Side-chain swaps in a nanobody against an EthD domain-containing protein

This site poses a mixed chemical problem. Nonpolar side chains from helices and strands lie beside a glycine-rich loop that offers mostly backbone, so a binder faces both greasy surface and polar groups that need partners once water is displaced. Structures and binding effects here are all computed, and none has been checked by experiment.

Target: MSRPLGLPSLTGRGGTHGPPATLDHHAGNDTQQAHDAFLRIATNRRERTMIKVSILYPYREGGRFDVDYYCGTHMPLAAKLFGAALKGWSVDIGINAGPPGSPPPFVAAGHFLFDTADAFYEVFKPASDTLLADIPNYTDGGNGKILISEVKVTV

Starting nanobody: QVQLVESGGGSVQAGGSLRLSCAASGNTDDVSTFGWFRQAPGKEREGVAALNVQFGLTYYADSVKGRFTVSLDNAKNTVYLQMNSLKPEDTALYYCAALLGFGAKNYLDPNIYDYWGQGTQVTVSA

Modelled complex:
Amino acid sequence: MSRPLGLPSLTGRGGTHGPPATLDHHAGNDTQQAHDAFLRIATNRRERTMIKVSILYPYREGGRFDVDYYCGTHMPLAAKLFGAALKGWSVDIGINAGPPGSPPPFVAAGHFLFDTADAFYEVFKPASDTLLADIPNYTDGGNGKILISEVKVTV
Amino acid sequence: QVQLVESGGGSVQAGGSLRLSCAASGNTDDVSTFGWFRQAPGKEREGVAALNVQFGLTYYADSVKGRFTVSLDNAKNTVYLQMNSLKPEDTALYYCAALLGFGAKNYLDPNIYDYWGQGTQVTVSA
Repeated sequence: MSRPLGLPSLTGRGGTHGPPATLDHHAGNDTQQAHDAFLRIATNRRERTMIKVSILYPYREGGRFDVDYYCGTHMPLAAKLFGAALKGWSVDIGINAGPPGSPPPFVAAGHFLFDTADAFYEVFKPASDTLLADIPNYTDGGNGKILISEVKVTV
Repeated sequence: QVQLVESGGGSVQAGGSLRLSCAASGNTDDVSTFGWFRQAPGKEREGVAALNVQFGLTYYADSVKGRFTVSLDNAKNTVYLQMNSLKPEDTALYYCAALLGFGAKNYLDPNIYDYWGQGTQVTVSA
């Protein structure tokens, strides 16, 4: 009875049997189906997690945030400066807080994806003067909030 | 509403060292940058050093690079200016300042800062 294949050795078999030595190797066809399902789950759950850097701009009544400049100039500038280390970016523009029509807690959020936090810091340090000096071109202030986070699940 | 209180000033001979402290209180979570400024008699206030706390970035005037170091103790909400190899031309009233804004072209520009301390005197004798 050979079964190397069809199934990686993730499957055990008992013989059978349980505590007996046939703990072995032999898992029957039911084990193959479970093994295949596990592999699909394991493949979908990558163990290498990405790092997201989020720049959150608090909403200020009467504050200014130039969305076209941020999306069309500042974020592309950041992407160019970060180069190959940057694995993706996105921008969210606040609509409201939980209640419809209420002021959003943040007017905008910029997000950057990296393989590691060190990869971010390595490219950010030489880019920082340029990027921070550009901020007044699209917003008139507010204390930006920085969140560096681990992306645990993406669906 | 941030309050800043400087301390640690005094008199020292040239070549000596001093460490200035700036105790911050109030709504300090909104501070993005702390700055150190100085004003000698008859001169305009000038930037000395700044620390952006969001990214840990530091800035120094050319006249103090390599001699002065700015740092922050988060637990005490206290910003320090370590001043080494002091010269008579470092004699001035030293101010701590706090910036709430995010981003600037020049963190050593006194005009961008929102809150100021009352100052501490540093005197360096030849």

Numbering runs sequentially along each chain and follows no antibody scheme. Every swap is in the binder. Each variant is made from and compared with the current lead, initially the starting nanobody, and its swaps are kept only if it takes over that role.

1. F102V changes a CDR3 phenylalanine that lies against the target's Ile55, Tyr57, Ile135, Gly144 and Ile146 and forms a backbone hydrogen bond with Gly142. The variant is a far poorer predicted binder, and the model cannot place it reliably. Valine is nonpolar too, but probably too short to reach across this patch.

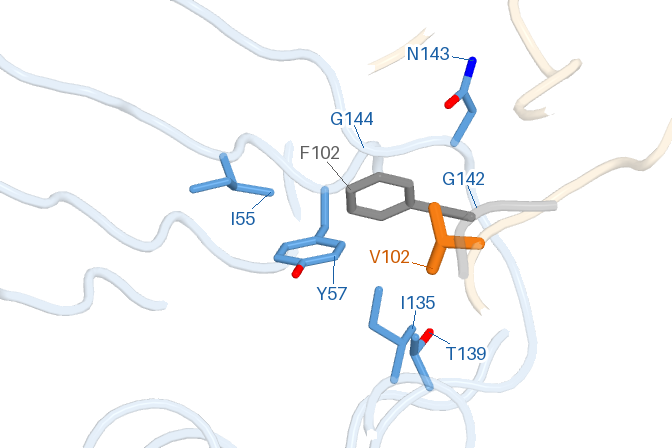
F102V beside target Ile55, Tyr57, Ile135 and Gly144, with the old side chain gray, the new one orange and target residues blue. Here and below, any dashes link polar atoms that lie close in one sampled model; the description keeps to bonds found in a majority of the models.

2. G103F adds a ring to a CDR3 glycine that only grazes the target's Leu132, Ile135 and Pro136. Predicted affinity decreases sharply. The ring meets Leu132, Ala133 and Pro136, but the binder shifts, separating its Phe102 from target Ile55 and its Lys105 from Ala133, and breaking its Ala104 backbone bond to Leu132. The added bulk seems to be accommodated only by displacing the loop.

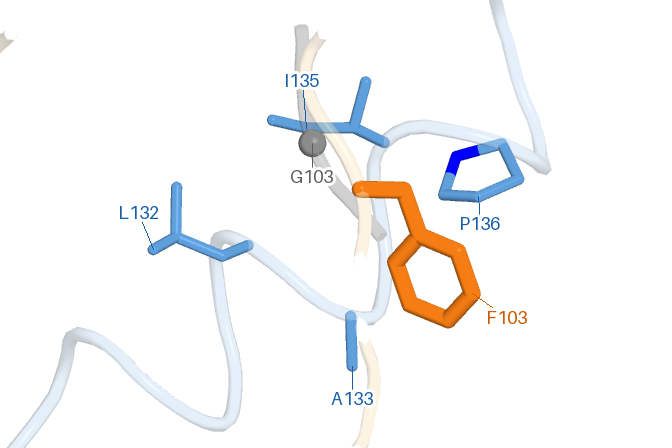
G103F with target Leu132, Ala133, Ile135 and Pro136.

3. L100D+A104R puts charges at two CDR3 positions. Leu100 brushes the target's Asn143, while Ala104 hydrogen-bonds to target Leu132, backbone to backbone. The pair is expected to hurt badly, and no dependable binding geometry emerges. Aspartate may disturb the loop, or arginine may crowd the target helix, but their effects cannot be separated.

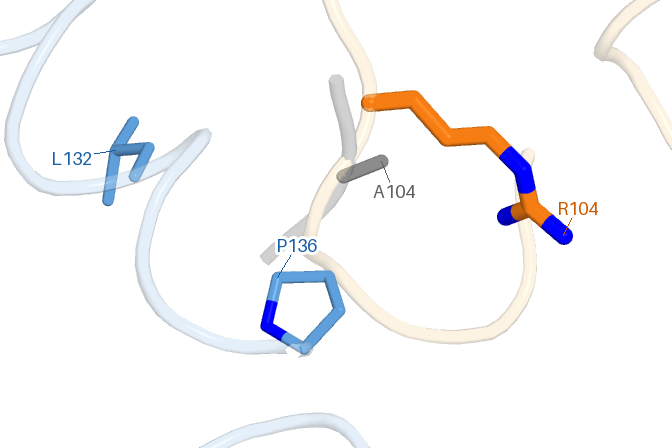
The A104R swap with target Leu132 and Pro136.

4. G103L places an aliphatic side chain at the glycine near the target's Leu132, Ile135 and Pro136. This is a much poorer predicted binder, with an uncertain position on the target. Since leucine and phenylalanine both fare badly, position 103 probably needs either the small size of glycine or its unusual backbone freedom.

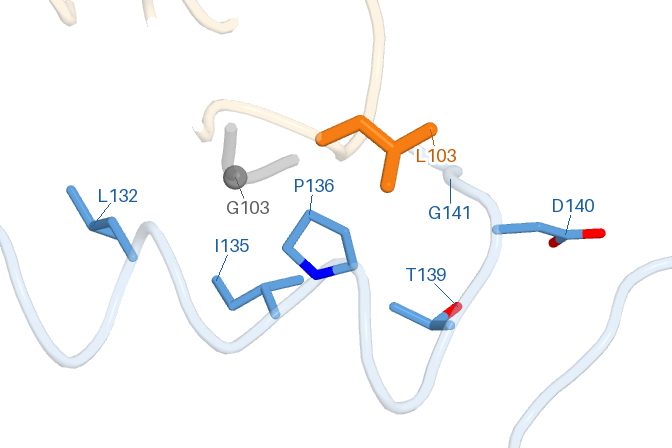
G103L, laid onto the earlier design's pose, with target Leu132, Ile135 and Pro136.

5. F102N substitutes a polar amide for the ring that spans the target's Ile55, Tyr57, Ile135, Gly144 and Ile146. A large decrease in predicted affinity follows. Asparagine retains contact with Ile135 and hydrogen-bonds to the Gly142 backbone, but the binder moves and its Ala104 loses the bond to target Leu132. A short polar group apparently cannot make up for the lost nonpolar coverage.

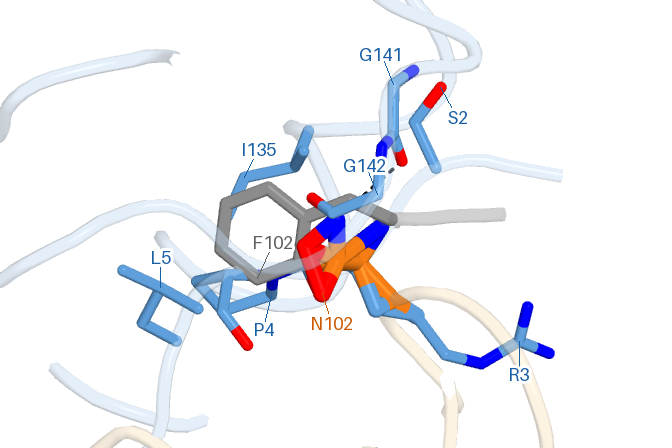
F102N with target Ile135, Gly141, Gly142 and the N-terminal stretch from Ser2 to Leu5.

6. Q54N+F102M shortens a CDR2 amide that hydrogen-bonds to the target's Asn143 and Gly144 backbone, and replaces the CDR3 ring lying over target Ile55, Tyr57 and Ile135. The result is a better predicted binder and becomes the current lead. Asn54 preserves the hydrogen bonds and also touches Ile146. Met102 contacts Ile135, Asn143 and Gly144 and keeps the backbone bond to Gly142, while the backbone of binder Val31 gains a bond to Asn143. A shorter amide and a long, flexible nonpolar chain may fit the target loop more closely, though neither swap can be credited alone.

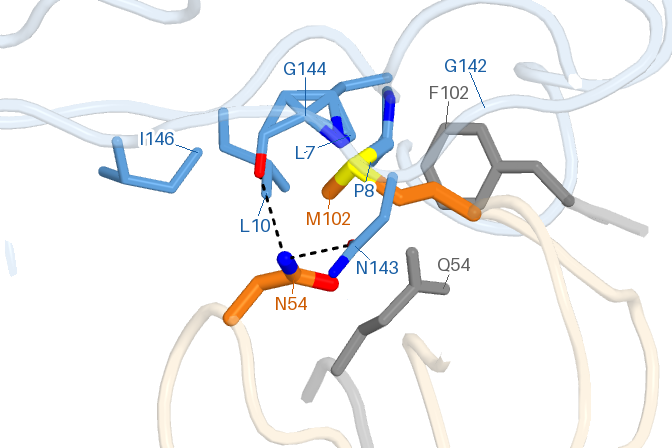
Q54N+F102M with target residues including Gly142, Asn143, Gly144 and Ile146.

7. A104I enlarges the CDR3 alanine whose backbone bonds to the target's Leu132. Predicted affinity decreases steeply, and the complex can no longer be modeled with confidence. Isoleucine branches close to the main chain and may obstruct the approach that this bond requires, a size limit also consistent with the arginine variant.

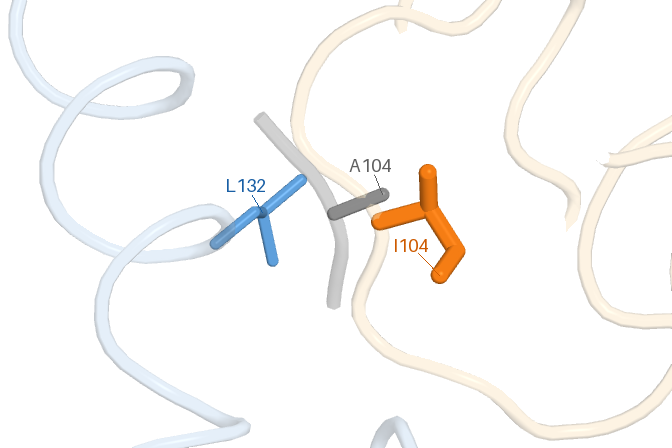
A104I beside target Leu132.

8. F55E introduces a carboxylate in CDR2, where the binder's Phe55 rests against the target's Phe120, Phe124 and Ile146. The swap is expected to hurt severely and leaves the binding mode unresolved. The likely cost is twofold: the ring's packing disappears, and a charge must shed water beside side chains that cannot pair with it.

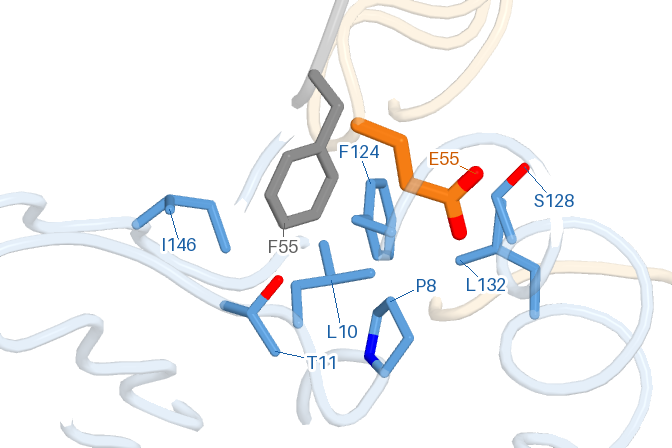
F55E, laid onto the earlier design's pose, with target Phe124, Ser128, Leu132 and Ile146.

9. S32Y+F55L enlarges a CDR1 serine in light contact with the target's Asn143 and puts leucine in place of the ring against target Phe120, Phe124 and Ile146. Together they give a far poorer predicted binder with no trustworthy placement. Leucine may lack the flat surface suited to an aromatic patch, or tyrosine may crowd Asn143. Either could be responsible.

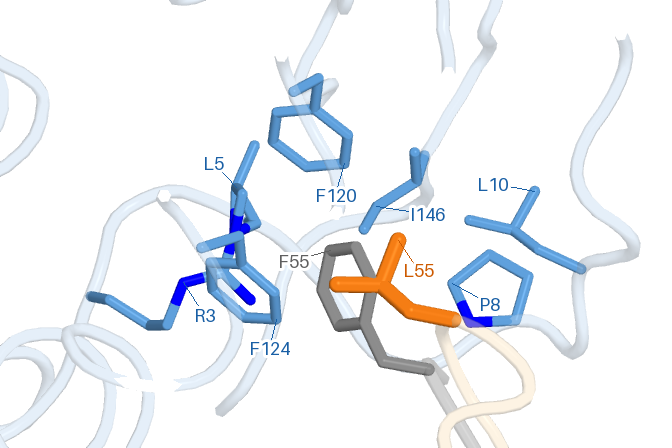
The F55L swap with target residues including Phe120, Phe124 and Ile146.

10. K105F exchanges the CDR3 lysine lying against the target's Ala133 for an aromatic residue. Predicted affinity decreases greatly, and the model finds no convincing arrangement. So modest a contact does not explain so large a loss, although a flexible, charged side chain may suit a partly exposed position at the interface edge.

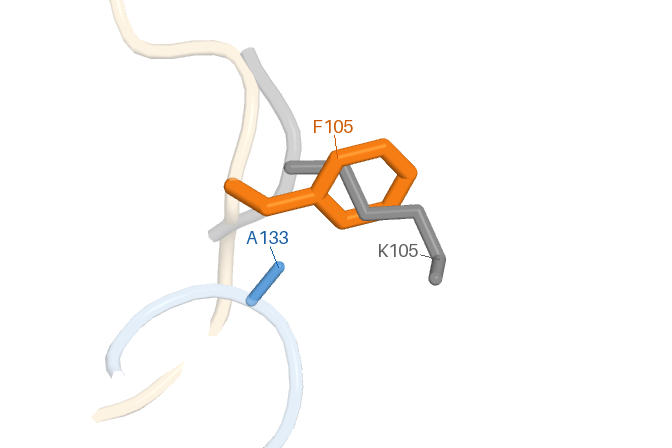
K105F, laid onto the earlier design's pose, beside target Ala133.

11. Y59N shrinks a CDR2 tyrosine that skims the target's Asp129 and Leu132. The variant is a poorer predicted binder. Asparagine remains in faint contact with Asp129 but no longer reaches Leu132, suggesting that the large ring provides useful cover at the side of this helix.

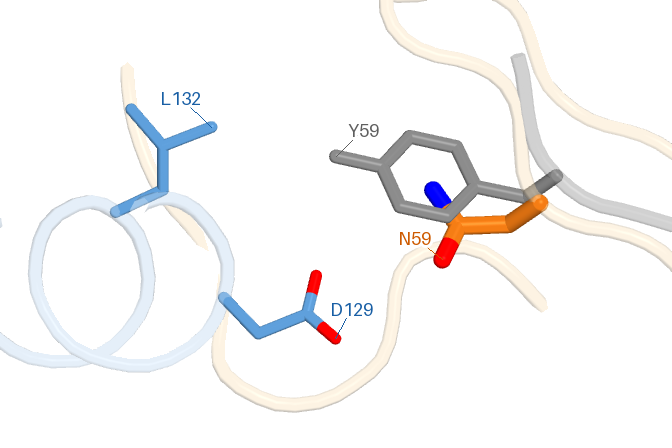
Y59N with target Asp129 and Leu132.

12. N54S replaces the CDR2 amide that hydrogen-bonds to the target's Asn143 and Gly144 backbone and touches Ile146. Predicted affinity decreases. Serine keeps only the bond to Asn143. Its short hydroxyl side chain seems unable to bridge neighboring loop residues as both asparagine and glutamine do.

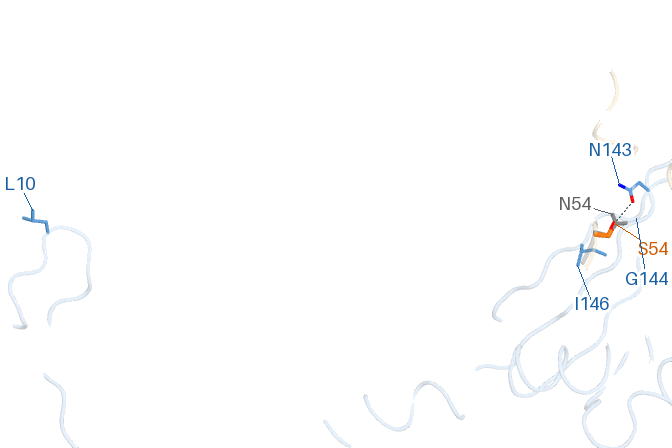
N54S with target Asn143, Gly144 and Ile146.

13. Y59H+Y107M alters two tyrosines: Tyr59 of CDR2, which grazes the target's Asp129 and Leu132, and Tyr107 of CDR3, which leans on Leu132. The combination is expected to hurt. His59 gains a hydrogen bond to Asp129, but Met107 makes no lasting contact with the target. The new bond may be worth less than the lost cover over Leu132, though each swap's share is unknown.

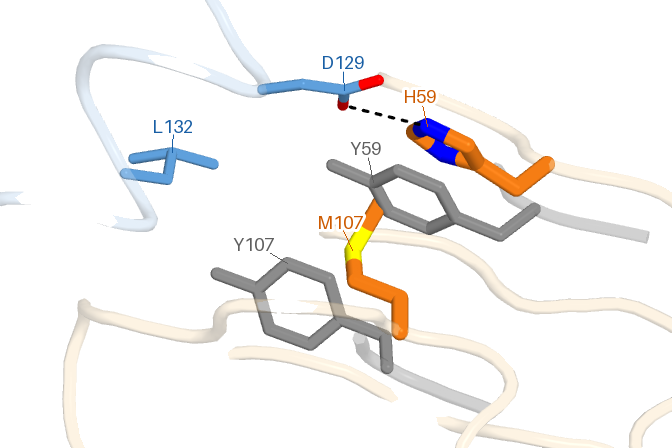
Y59H+Y107M with target Asp129 and Leu132.

14. Y107F removes just the hydroxyl from the CDR3 ring against the target's Leu132. Predicted affinity increases, and this variant is now the current lead. Phe107 keeps the Leu132 contact, and binder Met102 reaches target Ile55. The ring appears to be the useful part, and dropping the hydroxyl may ease its burial against leucine.

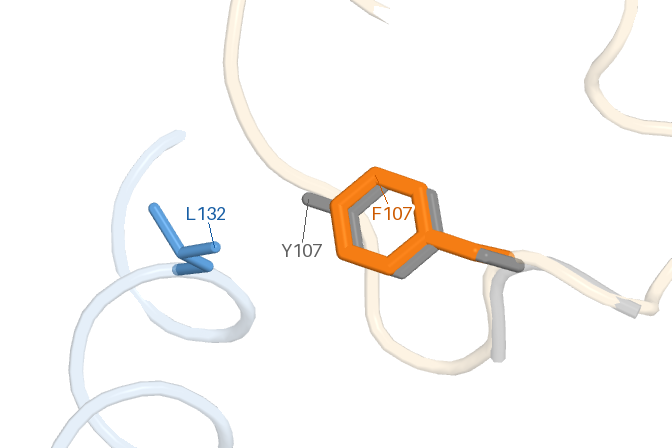
Y107F beside target Leu132.

15. G101E+M102S changes adjacent CDR3 residues. Gly101 lightly touches the target's Gly141, Gly142 and Asn143, and Met102 sits against target Ile55, Ile135 and Gly144. This is a much poorer predicted binder, for which no reliable complex is obtained. Serine repeats the pattern of short side chains faring badly at 102, and glutamate might be repelled by target Asp140, but neither effect is isolated.

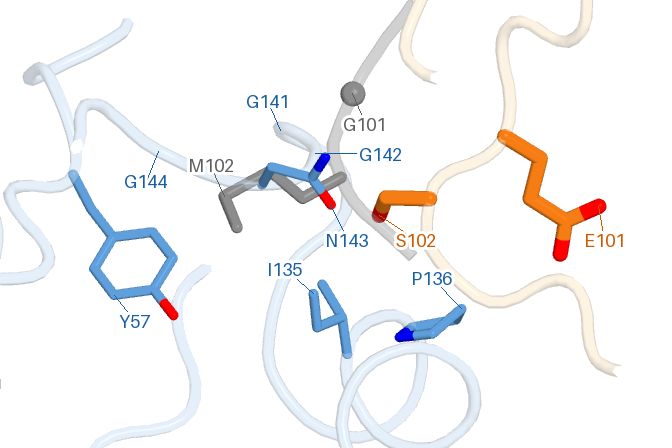
G101E+M102S with target Tyr57, Ile135, Pro136 and the loop from Gly141 to Gly144.

16. G101R places a long cationic side chain at the glycine bordering the target's Gly141, Gly142 and Asn143. The swap is expected to help and is carried forward in the current lead. Arg101 lies against Gly141, and binder Ser32 closes on Asn143. Binder Met102 trades target Ile55 for Tyr57 and regains its backbone bond to Gly142, which had lapsed. A side chain here may help seat CDR3 along the target loop. Nearby Asp140 could favor a positive charge, but no salt bridge is modeled.

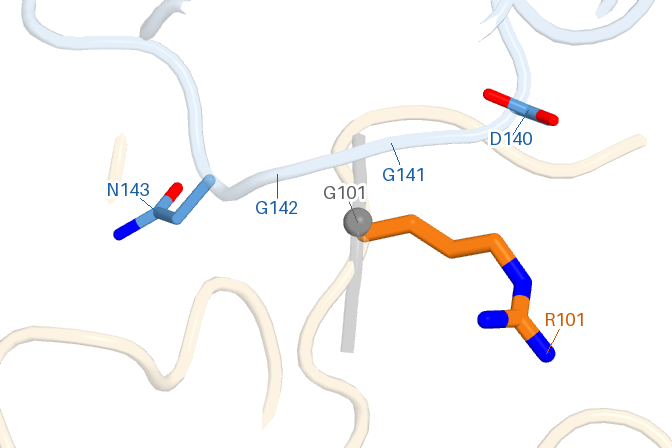
G101R with target Asp140, Gly141, Gly142 and Asn143.

17. K105L substitutes leucine for the CDR3 lysine, which by now only brushes the target's Ala133. Predicted affinity decreases drastically, and the binder's placement becomes doubtful. The contacts again offer little explanation. With both nonpolar replacements faring so poorly, lysine's charge or its influence on loop shape may be what matters.

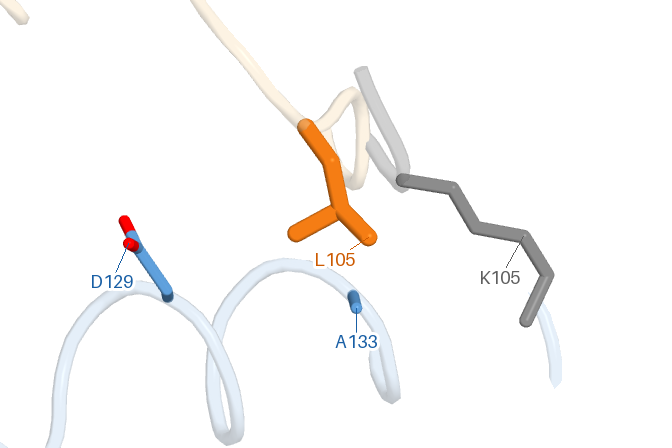
K105L with target Asp129 and Ala133.

18. V53A+R101F trims a CDR2 valine that has no persistent target contact and puts a ring in place of the arginine against target Gly141. Predicted affinity is essentially unchanged, so the current lead stands. Ala53 likewise stays clear of the target. Phe101 spreads over Ile135, Pro136, Thr139, Asp140 and Gly141, while binder Phe55 loses a contact with target Leu132. Gains and losses may cancel, and a positive charge at 101 seems not to be essential.

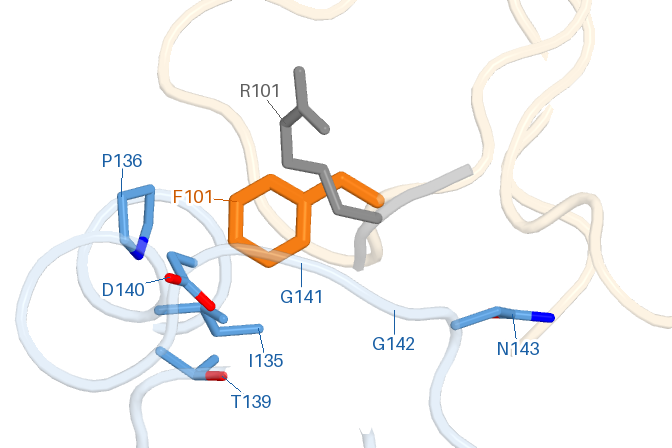
The R101F swap with target Ile135, Pro136, Thr139, Asp140 and Gly141.

The best design overall is variant 16, which carries Q54N+G101R+F102M+Y107F. It is a far better predicted binder than the starting nanobody, and its interface is modeled with confidence.

Final nanobody: QVQLVESGGGSVQAGGSLRLSCAASGNTDDVSTFGWFRQAPGKEREGVAALNVNFGLTYYADSVKGRFTVSLDNAKNTVYLQMNSLKPEDTALYYCAALLRMGAKNFLDPNIYDYWGQGTQVTVSA

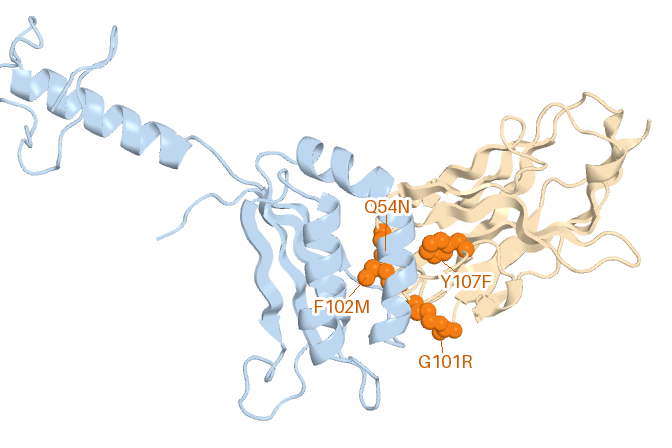
The whole final complex, with the target pale blue, the binder pale orange and side chains that differ from the start shown as orange spheres.

The predictions favor a binder that covers the target's nonpolar surface while hydrogen-bonding along its glycine-rich loop. For coverage, they favor phenylalanine at binder position 55, against target Ile55, Phe124, Leu132 and Ile146, and at 107, against Leu132. Position 102 suits a long nonpolar side chain such as methionine, which reaches target Tyr57, Ile135 and Gly144. Position 54 suits an amide that bridges target Asn143 and Gly144. The backbones of binder Asp29, Val31 and Leu100 also bond to Asn143, and those of Met102 and Ala104 to target Gly142 and Leu132, respectively. Position 101 has room for a large side chain, arginine or possibly phenylalanine.

The predictions also favor keeping the binder's Gly103, Ala104, Lys105 and Tyr59, however modest their contacts appear. They argue against bulk at 103 or 104, short side chains at 102, a carboxylate at 55, serine at 54 and nonpolar replacements at 105. At this site, added contacts appear worthwhile only when the existing packing and backbone bonds largely survive.